Designing a minibinder against ribonuclease VapC

The target is ribonuclease VapC from Myxococcota: MSYLLDTCVVSEPTKPRPSAAVLAWLRSVDPDALHVSVITIGELERGIERLPDGARRRALRGWLEQLRGEATSRLLPVTDAVATEWGRLMAAAERRGAVLPVMDALIGATAIVHGLTVVTRNTSDIGRTGAAMLDPWHGA

The starting binder is: SKRHKKIIKFVNEFSEDEEEQFYSLYYLLSFVYFYEKDEELFQELFSKFEEILKRHGNEEMEEAYEIIKKLR

Predicted starting complex, target first:
């Protein structure tokens, strides 16, 4: 079983009081089964850029560089196939009169194209894509 | 290993300030523990982490140390 990690899951171990359930789940999964979207890399970059300048901001940038470097084959771009699926998901949501945020649709499209389970706390928005989901905070 | 050498080089080149190196090691130890699961690399980074604490320790660094120590 292979997974696409949402931003909240990827960054949980860097937090002062990380969820024990999330950490236990991360320990239980083969690292080779973990994937990250370039969209998530961008969100992590945005979060780091918002921090005040200092040693911890610089250290977190180093952490992000390791995540990016170590996950090269598991770092998933927005390809033509992903963009095509994204367009399909957005049009389907529009036909239903539903709101589907663009970034969540890109994550869902990535997961669908690659046959991955999205690991996330935000099951409401991702759920609108039809992608398989797992919430590690609540007994995934 | 080449990855091993790259990470150590990154830490040493990150800053000449050992306090900044300490916080870089803190995040990298967590990364290695959860996302690489490489015990040999973890122990080498942890040894450097402990050396810096011993030379420069303060209350904040001791708290960070205890968090990482519990992972072992």
């Amino acid at each position: 079983m292979s997974y696409l990690l949402d931003t909240c899951v990827v960054s949980e171990p860097t937090k002062p009081r990380p969820s024990a359930a999330v950490l236990a789940w991360l320990r239980s999964v083969d690292p080779d089964a973990l994937h990250v979207s370039v969209i998530t890399i961008g969100e992590l970059e945005r979060g780091i850029e918002r921090l005040p300048d200092g040693a911890r901001r610089r250290a977190l940038r180093g952490w992000l560089e390791q995540l990016r470097g170590e996950a090269t084959s598991r770092l998933l771009p927005v390809t033509d196939a992903v963009a095509t699926e994204w367009g399909r998901l957005m049009a389907a949501a529009e036909r239903r009169g539903a709101v589907l945020p663009v970034m969540d649709a890109l994550i869902g499209a990535t997961a669908i194209v690659h046959g991955l389970t999205v690991v996330t706390r935000n099951t409401s928005d991702i759920g609108r894509t039809g992608a398989a989901m797992l919430d590690p905070w609540h007994g995934a | 290993s080449k990855r091993h050498k790259k990470i150590i080089k990154f830490v040493n080149e990150f800053s000449e300030d050992e306090e900044e190196q300490f916080y870089s090691l803190y995040y990298l130890l967590s990364f290695v523990y959860f996302y690489e699961k490489d015990e040999e690399l973890f122990q080498e980074l942890f040894s450097k982490f402990e050396e810096i604490l011993k030379r420069h320790g303060n209350e904040e660094m001791e708290e960070a140390y205890e968090i990482i120590k519990k992972l072992r």

Every structure and binding effect described here is inferred by computation, and none has been observed experimentally.

Q: What does L29A+K37H do to the starting binder?

A: It is predicted to boost binding and becomes the baseline. Position 29, in helix 2, has no steady target contact either way. In the following loop, His37 lies against target Arg27 and Pro31 as lysine did, keeping only the backbone hydrogen bond to target Leu26. Binder Asp17 and Glu39 gain salt bridges to target Arg58 and Arg27, which may explain the improvement.

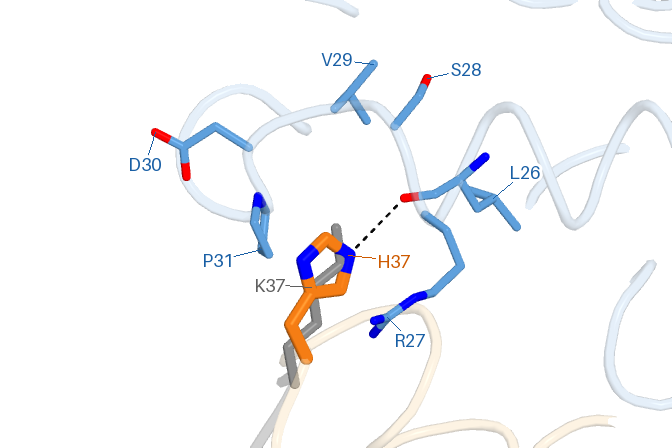
K37H beside target Leu26, Arg27 and Pro31, with the old side chain gray, the new one orange and target residues blue. These views use one predicted model apiece and draw its polar contacts as dashes; a bond that most other predictions lack is treated as absent in the text.

Q: How does F14L+L28G+E36N compare?

A: The calculation finds little difference, so the baseline stays. Binder position 14 makes no steady contact, and Gly28 gives up leucine's contact with target Gln66. Asn36 removes a negative charge near target Glu70 but hardly reaches it. Relieved repulsion may offset lost packing.

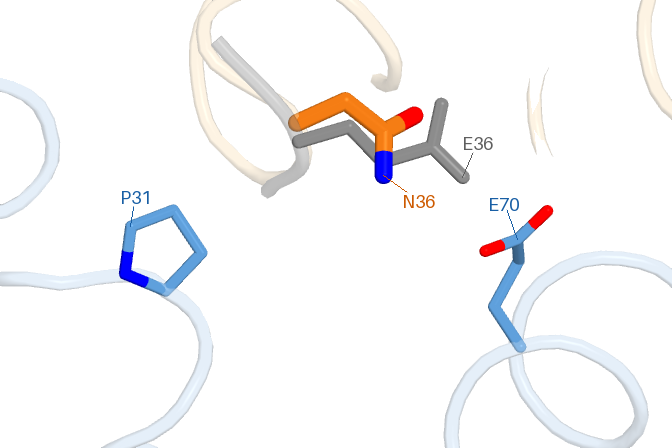
E36N with target Pro31 and Glu70.

Q: What follows from I7A+Y27L+E60R?

A: This step scores below the baseline. Binder Leu27, in helix 2, retains tyrosine's contacts with target Thr14, Ala59, Leu60 and Trp63 but loses Arg56. Positions 7 and 60 shed only marginal contacts. Leucine may fill this largely nonpolar patch less well than an aromatic ring.

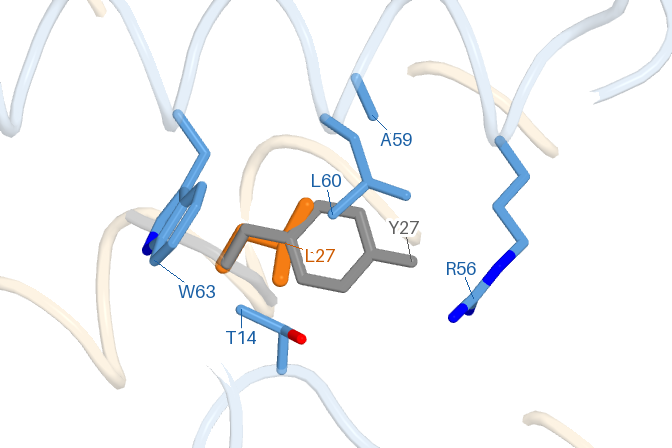
Y27L with target Thr14, Arg56, Ala59, Leu60 and Trp63.

Q: And R3Q+F10Y+Y35L?

A: The calculation favors it, and all three substitutions are kept. In helix 1, Gln3 still touches target Glu70, while Tyr10 adds target Gln66 to its contact with Gly62. Leu35 gives up tyrosine's backbone hydrogen bonds and, of its packing partners, keeps only target Leu26. Binder Ser30 now meets target Pro13, and binder Glu36 pairs with target Arg74. With so much lost at position 35, the contacts do not readily explain the gain.

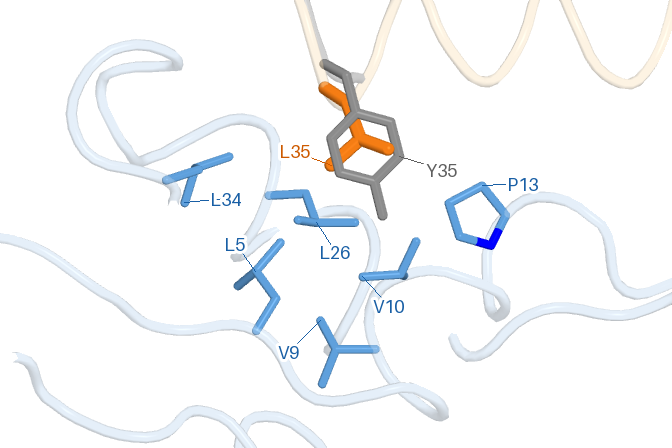
Y35L with target Val9, Val10, Pro13, Leu26 and Leu34.

Q: What happens with Y23R+E36R, both in helix 2?

A: Predicted binding is about unchanged, and neither is kept. Arg36 forms a salt bridge with target Glu70 but faces target Arg74, simply exchanging which neighbor attracts and which repels. Arg23 preserves contact with target Ala55 and Arg56 while bringing like charges together.

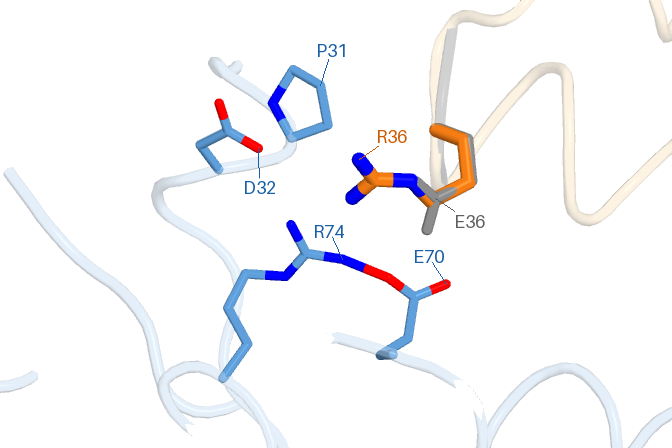
E36R with target Glu70 and Arg74.

Q: Does D17Q+E39K help or hurt?

A: It is expected to hurt and is dropped. Binder Asp17, in a loop, and Glu39, in helix 3, lose their salt bridges to target Arg58 and Arg27. Neither replacement finds a steady partner, suggesting that at least one of these charge pairs is useful.

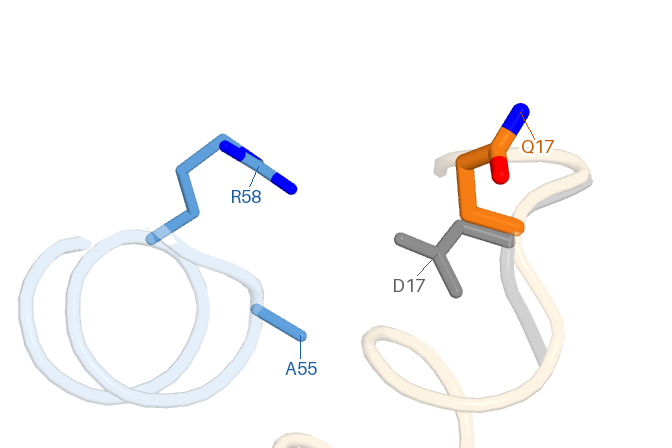
D17Q with target Ala55 and Arg58.

Q: Where does Y23M+Y27D land?

A: It scores far below the baseline. Met23 keeps tyrosine's partners, target Ala55 and Arg56. Asp27 gains a salt bridge with that arginine but loses target Ala59 and Leu60. The bridge probably cannot repay removing a ring and placing a charge against nonpolar surface.

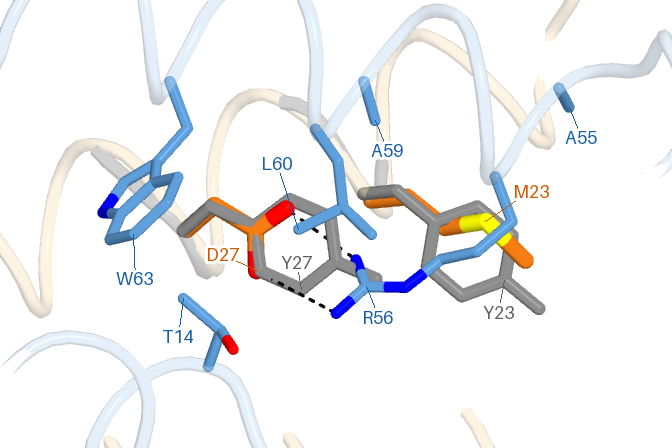
Y27D+Y23M with target Ala55, Arg56, Ala59, Leu60 and Trp63.

Q: What about Y23W+L35D+H37Y?

A: The calculation strongly disfavors it. The binder cannot be placed reliably, so its new contacts are unknown. Putting aspartate where binder Leu35 met target Leu26 is a plausible cause, though the bulkier rings at 23 and 37 could contribute.

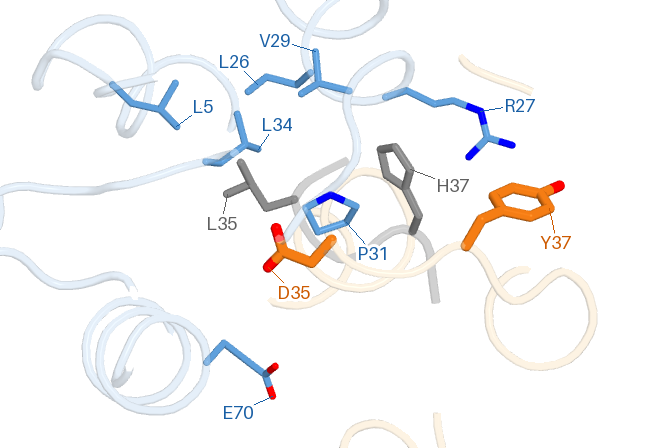
L35D+H37Y with target Leu26, Arg27, Pro31 and Leu34.

Q: How does Q3I+H37K fare?

A: It is predicted to diminish binding, so Gln3 and His37 stay. Ile3 only grazes target Glu70, a poor partner for a nonpolar side chain. Lys37 trades the hydrogen bond to target Leu26 for bonds to the backbone of Arg27 and Val29. The result fits a preference for histidine, without isolating it.

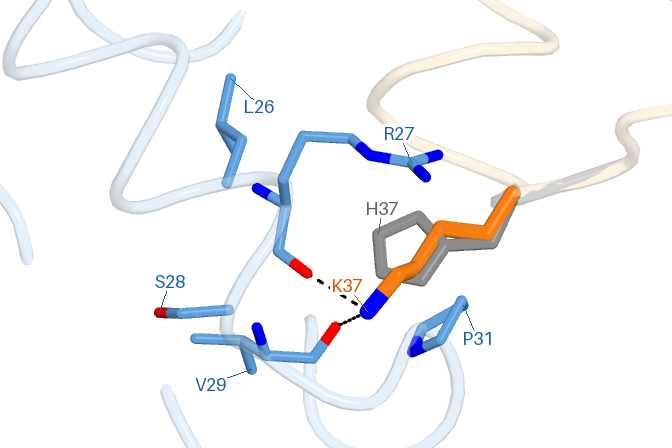
H37K with target Leu26, Arg27, Val29 and Pro31.

Q: What comes of E20Y+Y26E in helix 2?

A: The pair is disfavored by the calculation. Tyr20 loses the salt bridge to target Arg58 but still lies against it and Ala55, adding Ala59. Glu26 abandons tyrosine's packing on target Thr14 and its hydrogen bond to the backbone of Lys15. That wholesale loss looks the likelier cause.

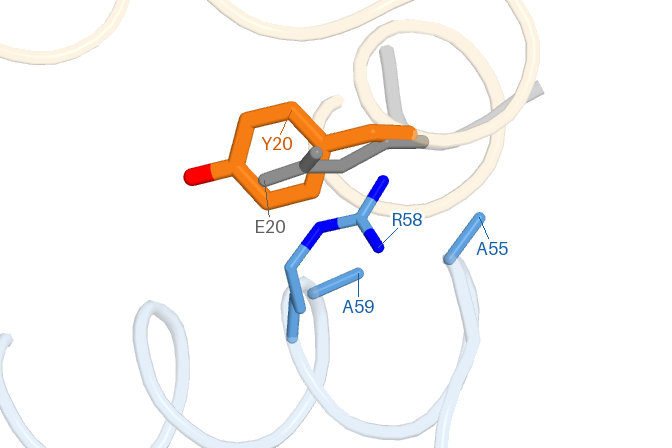
E20Y with target Ala55, Arg58 and Ala59.

Q: And S30V+F31L, further along that helix?

A: This step is expected to help and becomes the baseline. Val30 offers target Pro13 a more nonpolar partner than serine. Leu31 keeps target Leu67 and leaves Glu70 for Trp63 and Gln66. Binder Tyr26 now hydrogen-bonds to the backbone of target Pro13 instead of Lys15. Better matching of hydrophobic surfaces plausibly underlies the gain.

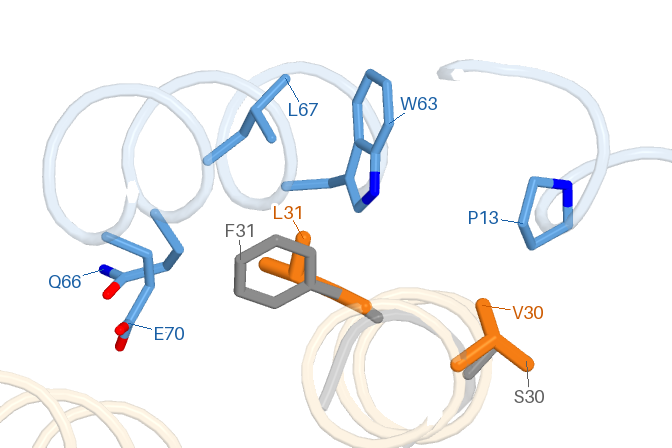
F31L+S30V with target Pro13, Trp63, Gln66, Leu67 and Glu70.

Q: What is the effect of S24I+H37Y+I67W?

A: Binding is predicted to weaken, and the baseline holds. Ile24 settles against target Ala59 and Gly62, while Trp67, in helix 4, swaps target Arg17 for Leu23. Tyr37 gains a backbone hydrogen bond but loses contact with target Arg27. Binder Asp17 and Tyr26 also lose polar contacts, so the added bulk may shift the fit.

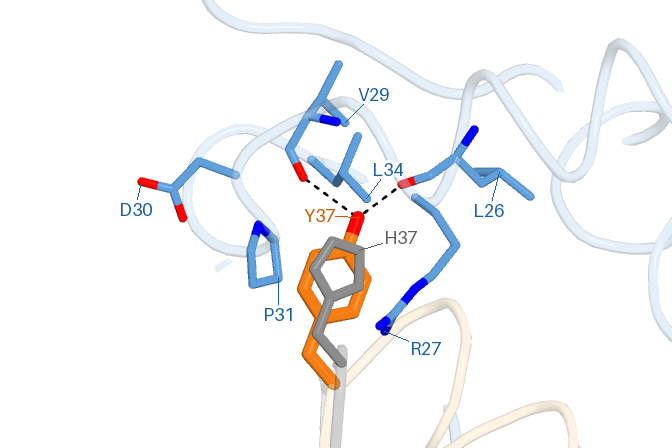
H37Y with target Leu26, Arg27, Val29 and Pro31.

Q: What does A64Y+I67Y do in helix 4?

A: It scores level with the baseline and is set aside. Tyr64 still touches target Pro16 but loses alanine's backbone hydrogen bond to it. Tyr67 gains one to target Pro13 and exchanges Arg17 for Leu23. These trades appear to cancel.

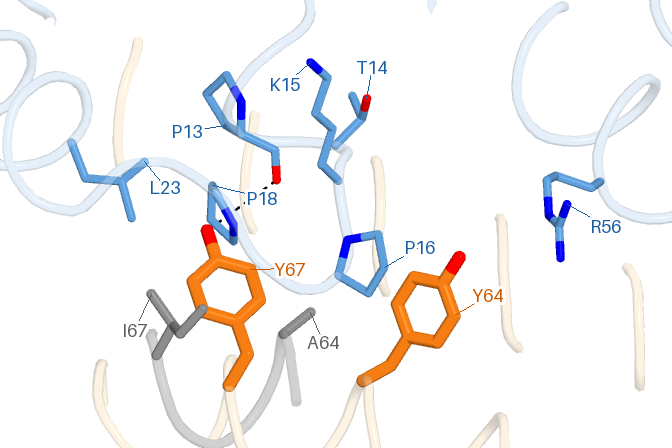
I67Y+A64Y with target Pro13, Pro16, Pro18 and Leu23.

Q: How about Y23M+F34T?

A: The calculation disfavors the pair. Binder Phe34 spans target Pro13, Leu23, Leu26 and Arg27, whereas the small, polar threonine reaches only Leu26. Met23 also loses a hydrogen bond to target Arg56. Emptying the site at 34 is probably the greater cost.

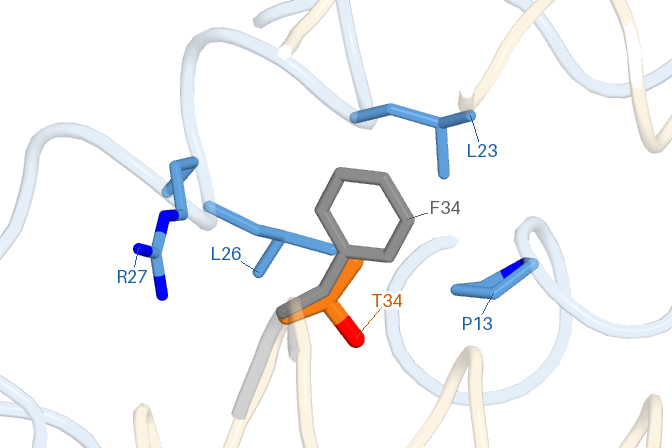
F34T with target Pro13, Leu23, Leu26 and Arg27.

Q: Does Y10L+S24Y change anything?

A: It is expected neither to help nor to hurt, and is not kept. Binder position 10 makes only faint contact either way. Tyr24 covers target Ala59 and Gly62, which serine scarcely reached, but binder Asp17 loses its salt bridge, perhaps offsetting the extra packing.

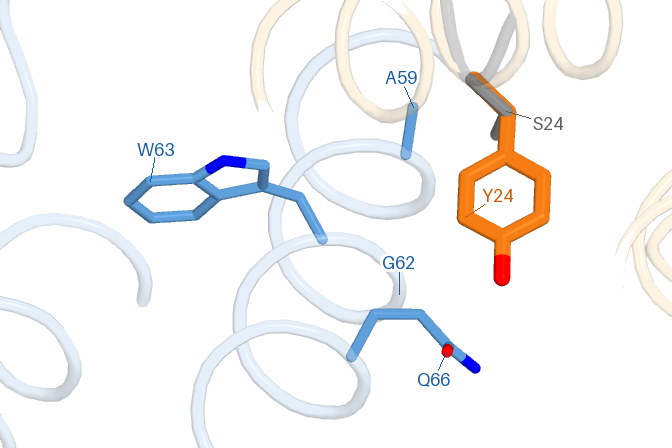
S24Y with target Ala59 and Gly62.

Q: What results from Y27N+A64Y?

A: It is predicted to diminish binding sharply. Asn27 holds only target Thr14 and Trp63, losing Arg56, Ala59 and Leu60. Tyr64 again forfeits the backbone bond to target Pro16. Since A64Y was tolerated alongside I67Y, suspicion falls mainly on the small, polar residue at 27.

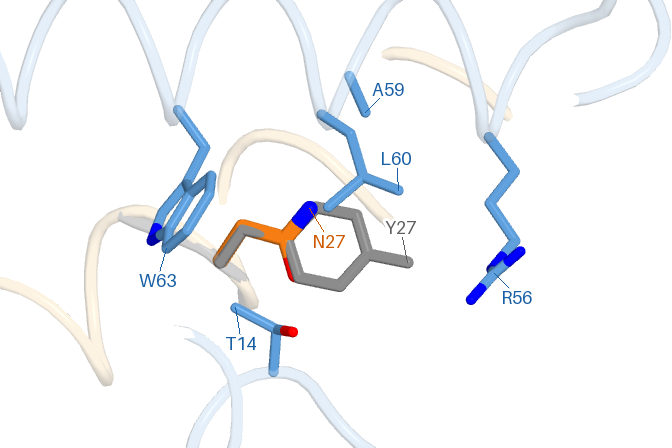
Y27N with target Thr14, Arg56, Ala59, Leu60 and Trp63.

Q: Where does E20I+Y27F stand?

A: It scores above the baseline, and both substitutions are carried forward. Phe27 keeps all of tyrosine's packing, losing only the hydrogen bond to target Arg56. Ile20 rests on target Ala55 and Arg58 without glutamate's salt bridge, and binder Asp17 loses its bridge too. Nonpolar coverage seems to outweigh these polar links, although neither substitution is tested alone.

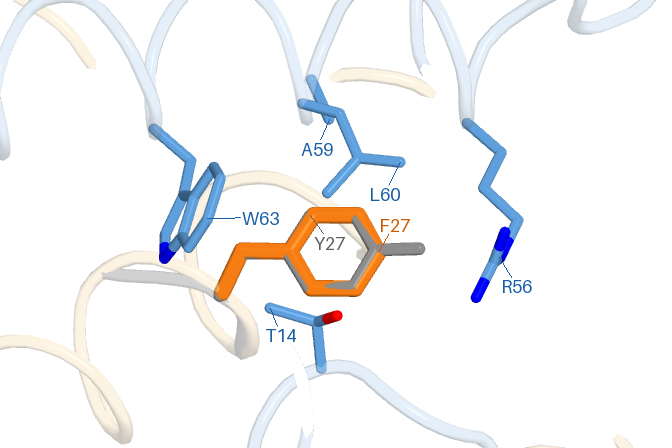
Y27F with target Thr14, Arg56, Ala59, Leu60 and Trp63.

Q: And E36M+E63A?

A: It is expected to hurt and is dropped. Met36 still touches target Glu70, now without repulsion, while Ala63, in helix 4, loses the salt bridge to target Arg17. Earlier steps that changed position 36 were neutral, which points toward the missing bridge.

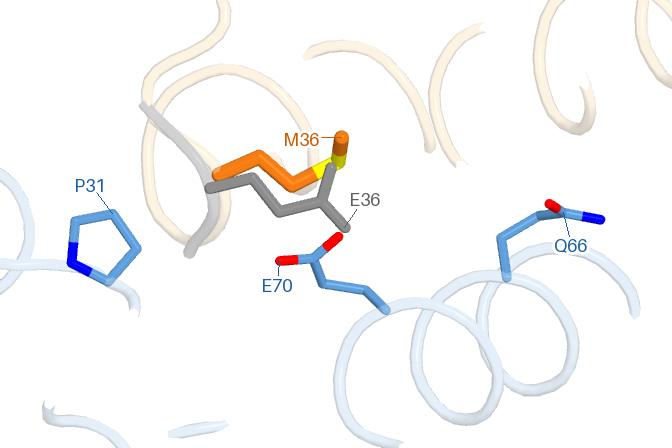
E36M with target Pro31, Gln66 and Glu70.

The best design is the one reached with E20I+Y27F. It scores far above the start and has a confidently predicted interface: SKQHKKIIKYVNEFSEDEEIQFYSLYFLAVLVYFLEHDEELFQELFSKFEEILKRHGNEEMEEAYEIIKKLR

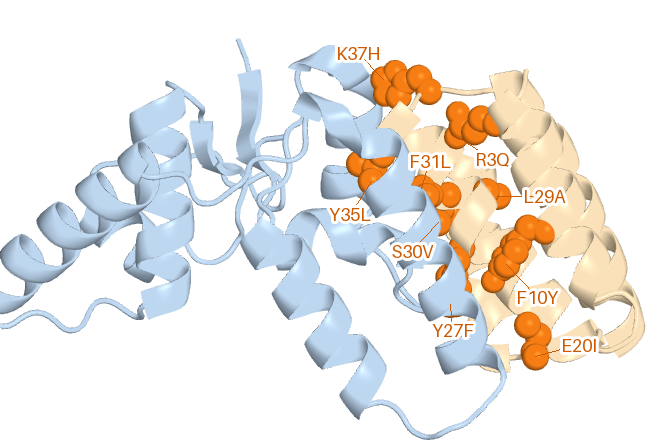
The whole final complex, with the target pale blue, the binder pale orange and side chains that differ from the start as orange spheres.

The predictions favor a largely hydrophobic face on binder helix 2. Position 27 suits an aromatic ring over target Thr14, Ala59, Leu60 and Trp63, and position 34 a large nonpolar group against target Pro13, Leu23 and Leu26. Aliphatic side chains at 20, 30, 31 and 35 extend that face, with Tyr26 hydrogen-bonding to the target backbone. Around the edge, the favored binder has Gln3 by target Glu70, His37 by target Leu26, and Glu39 and Glu63 paired with target Arg27 and Arg17.

Because substitutions came in groups, these preferences remain inferences. The calculations argue against small polar residues at 27 or 34, negative charge at 26, 27 or 35, and removing the acids at 39 and 63. Extra bulk at 24, 64 or 67 brings no predicted gain.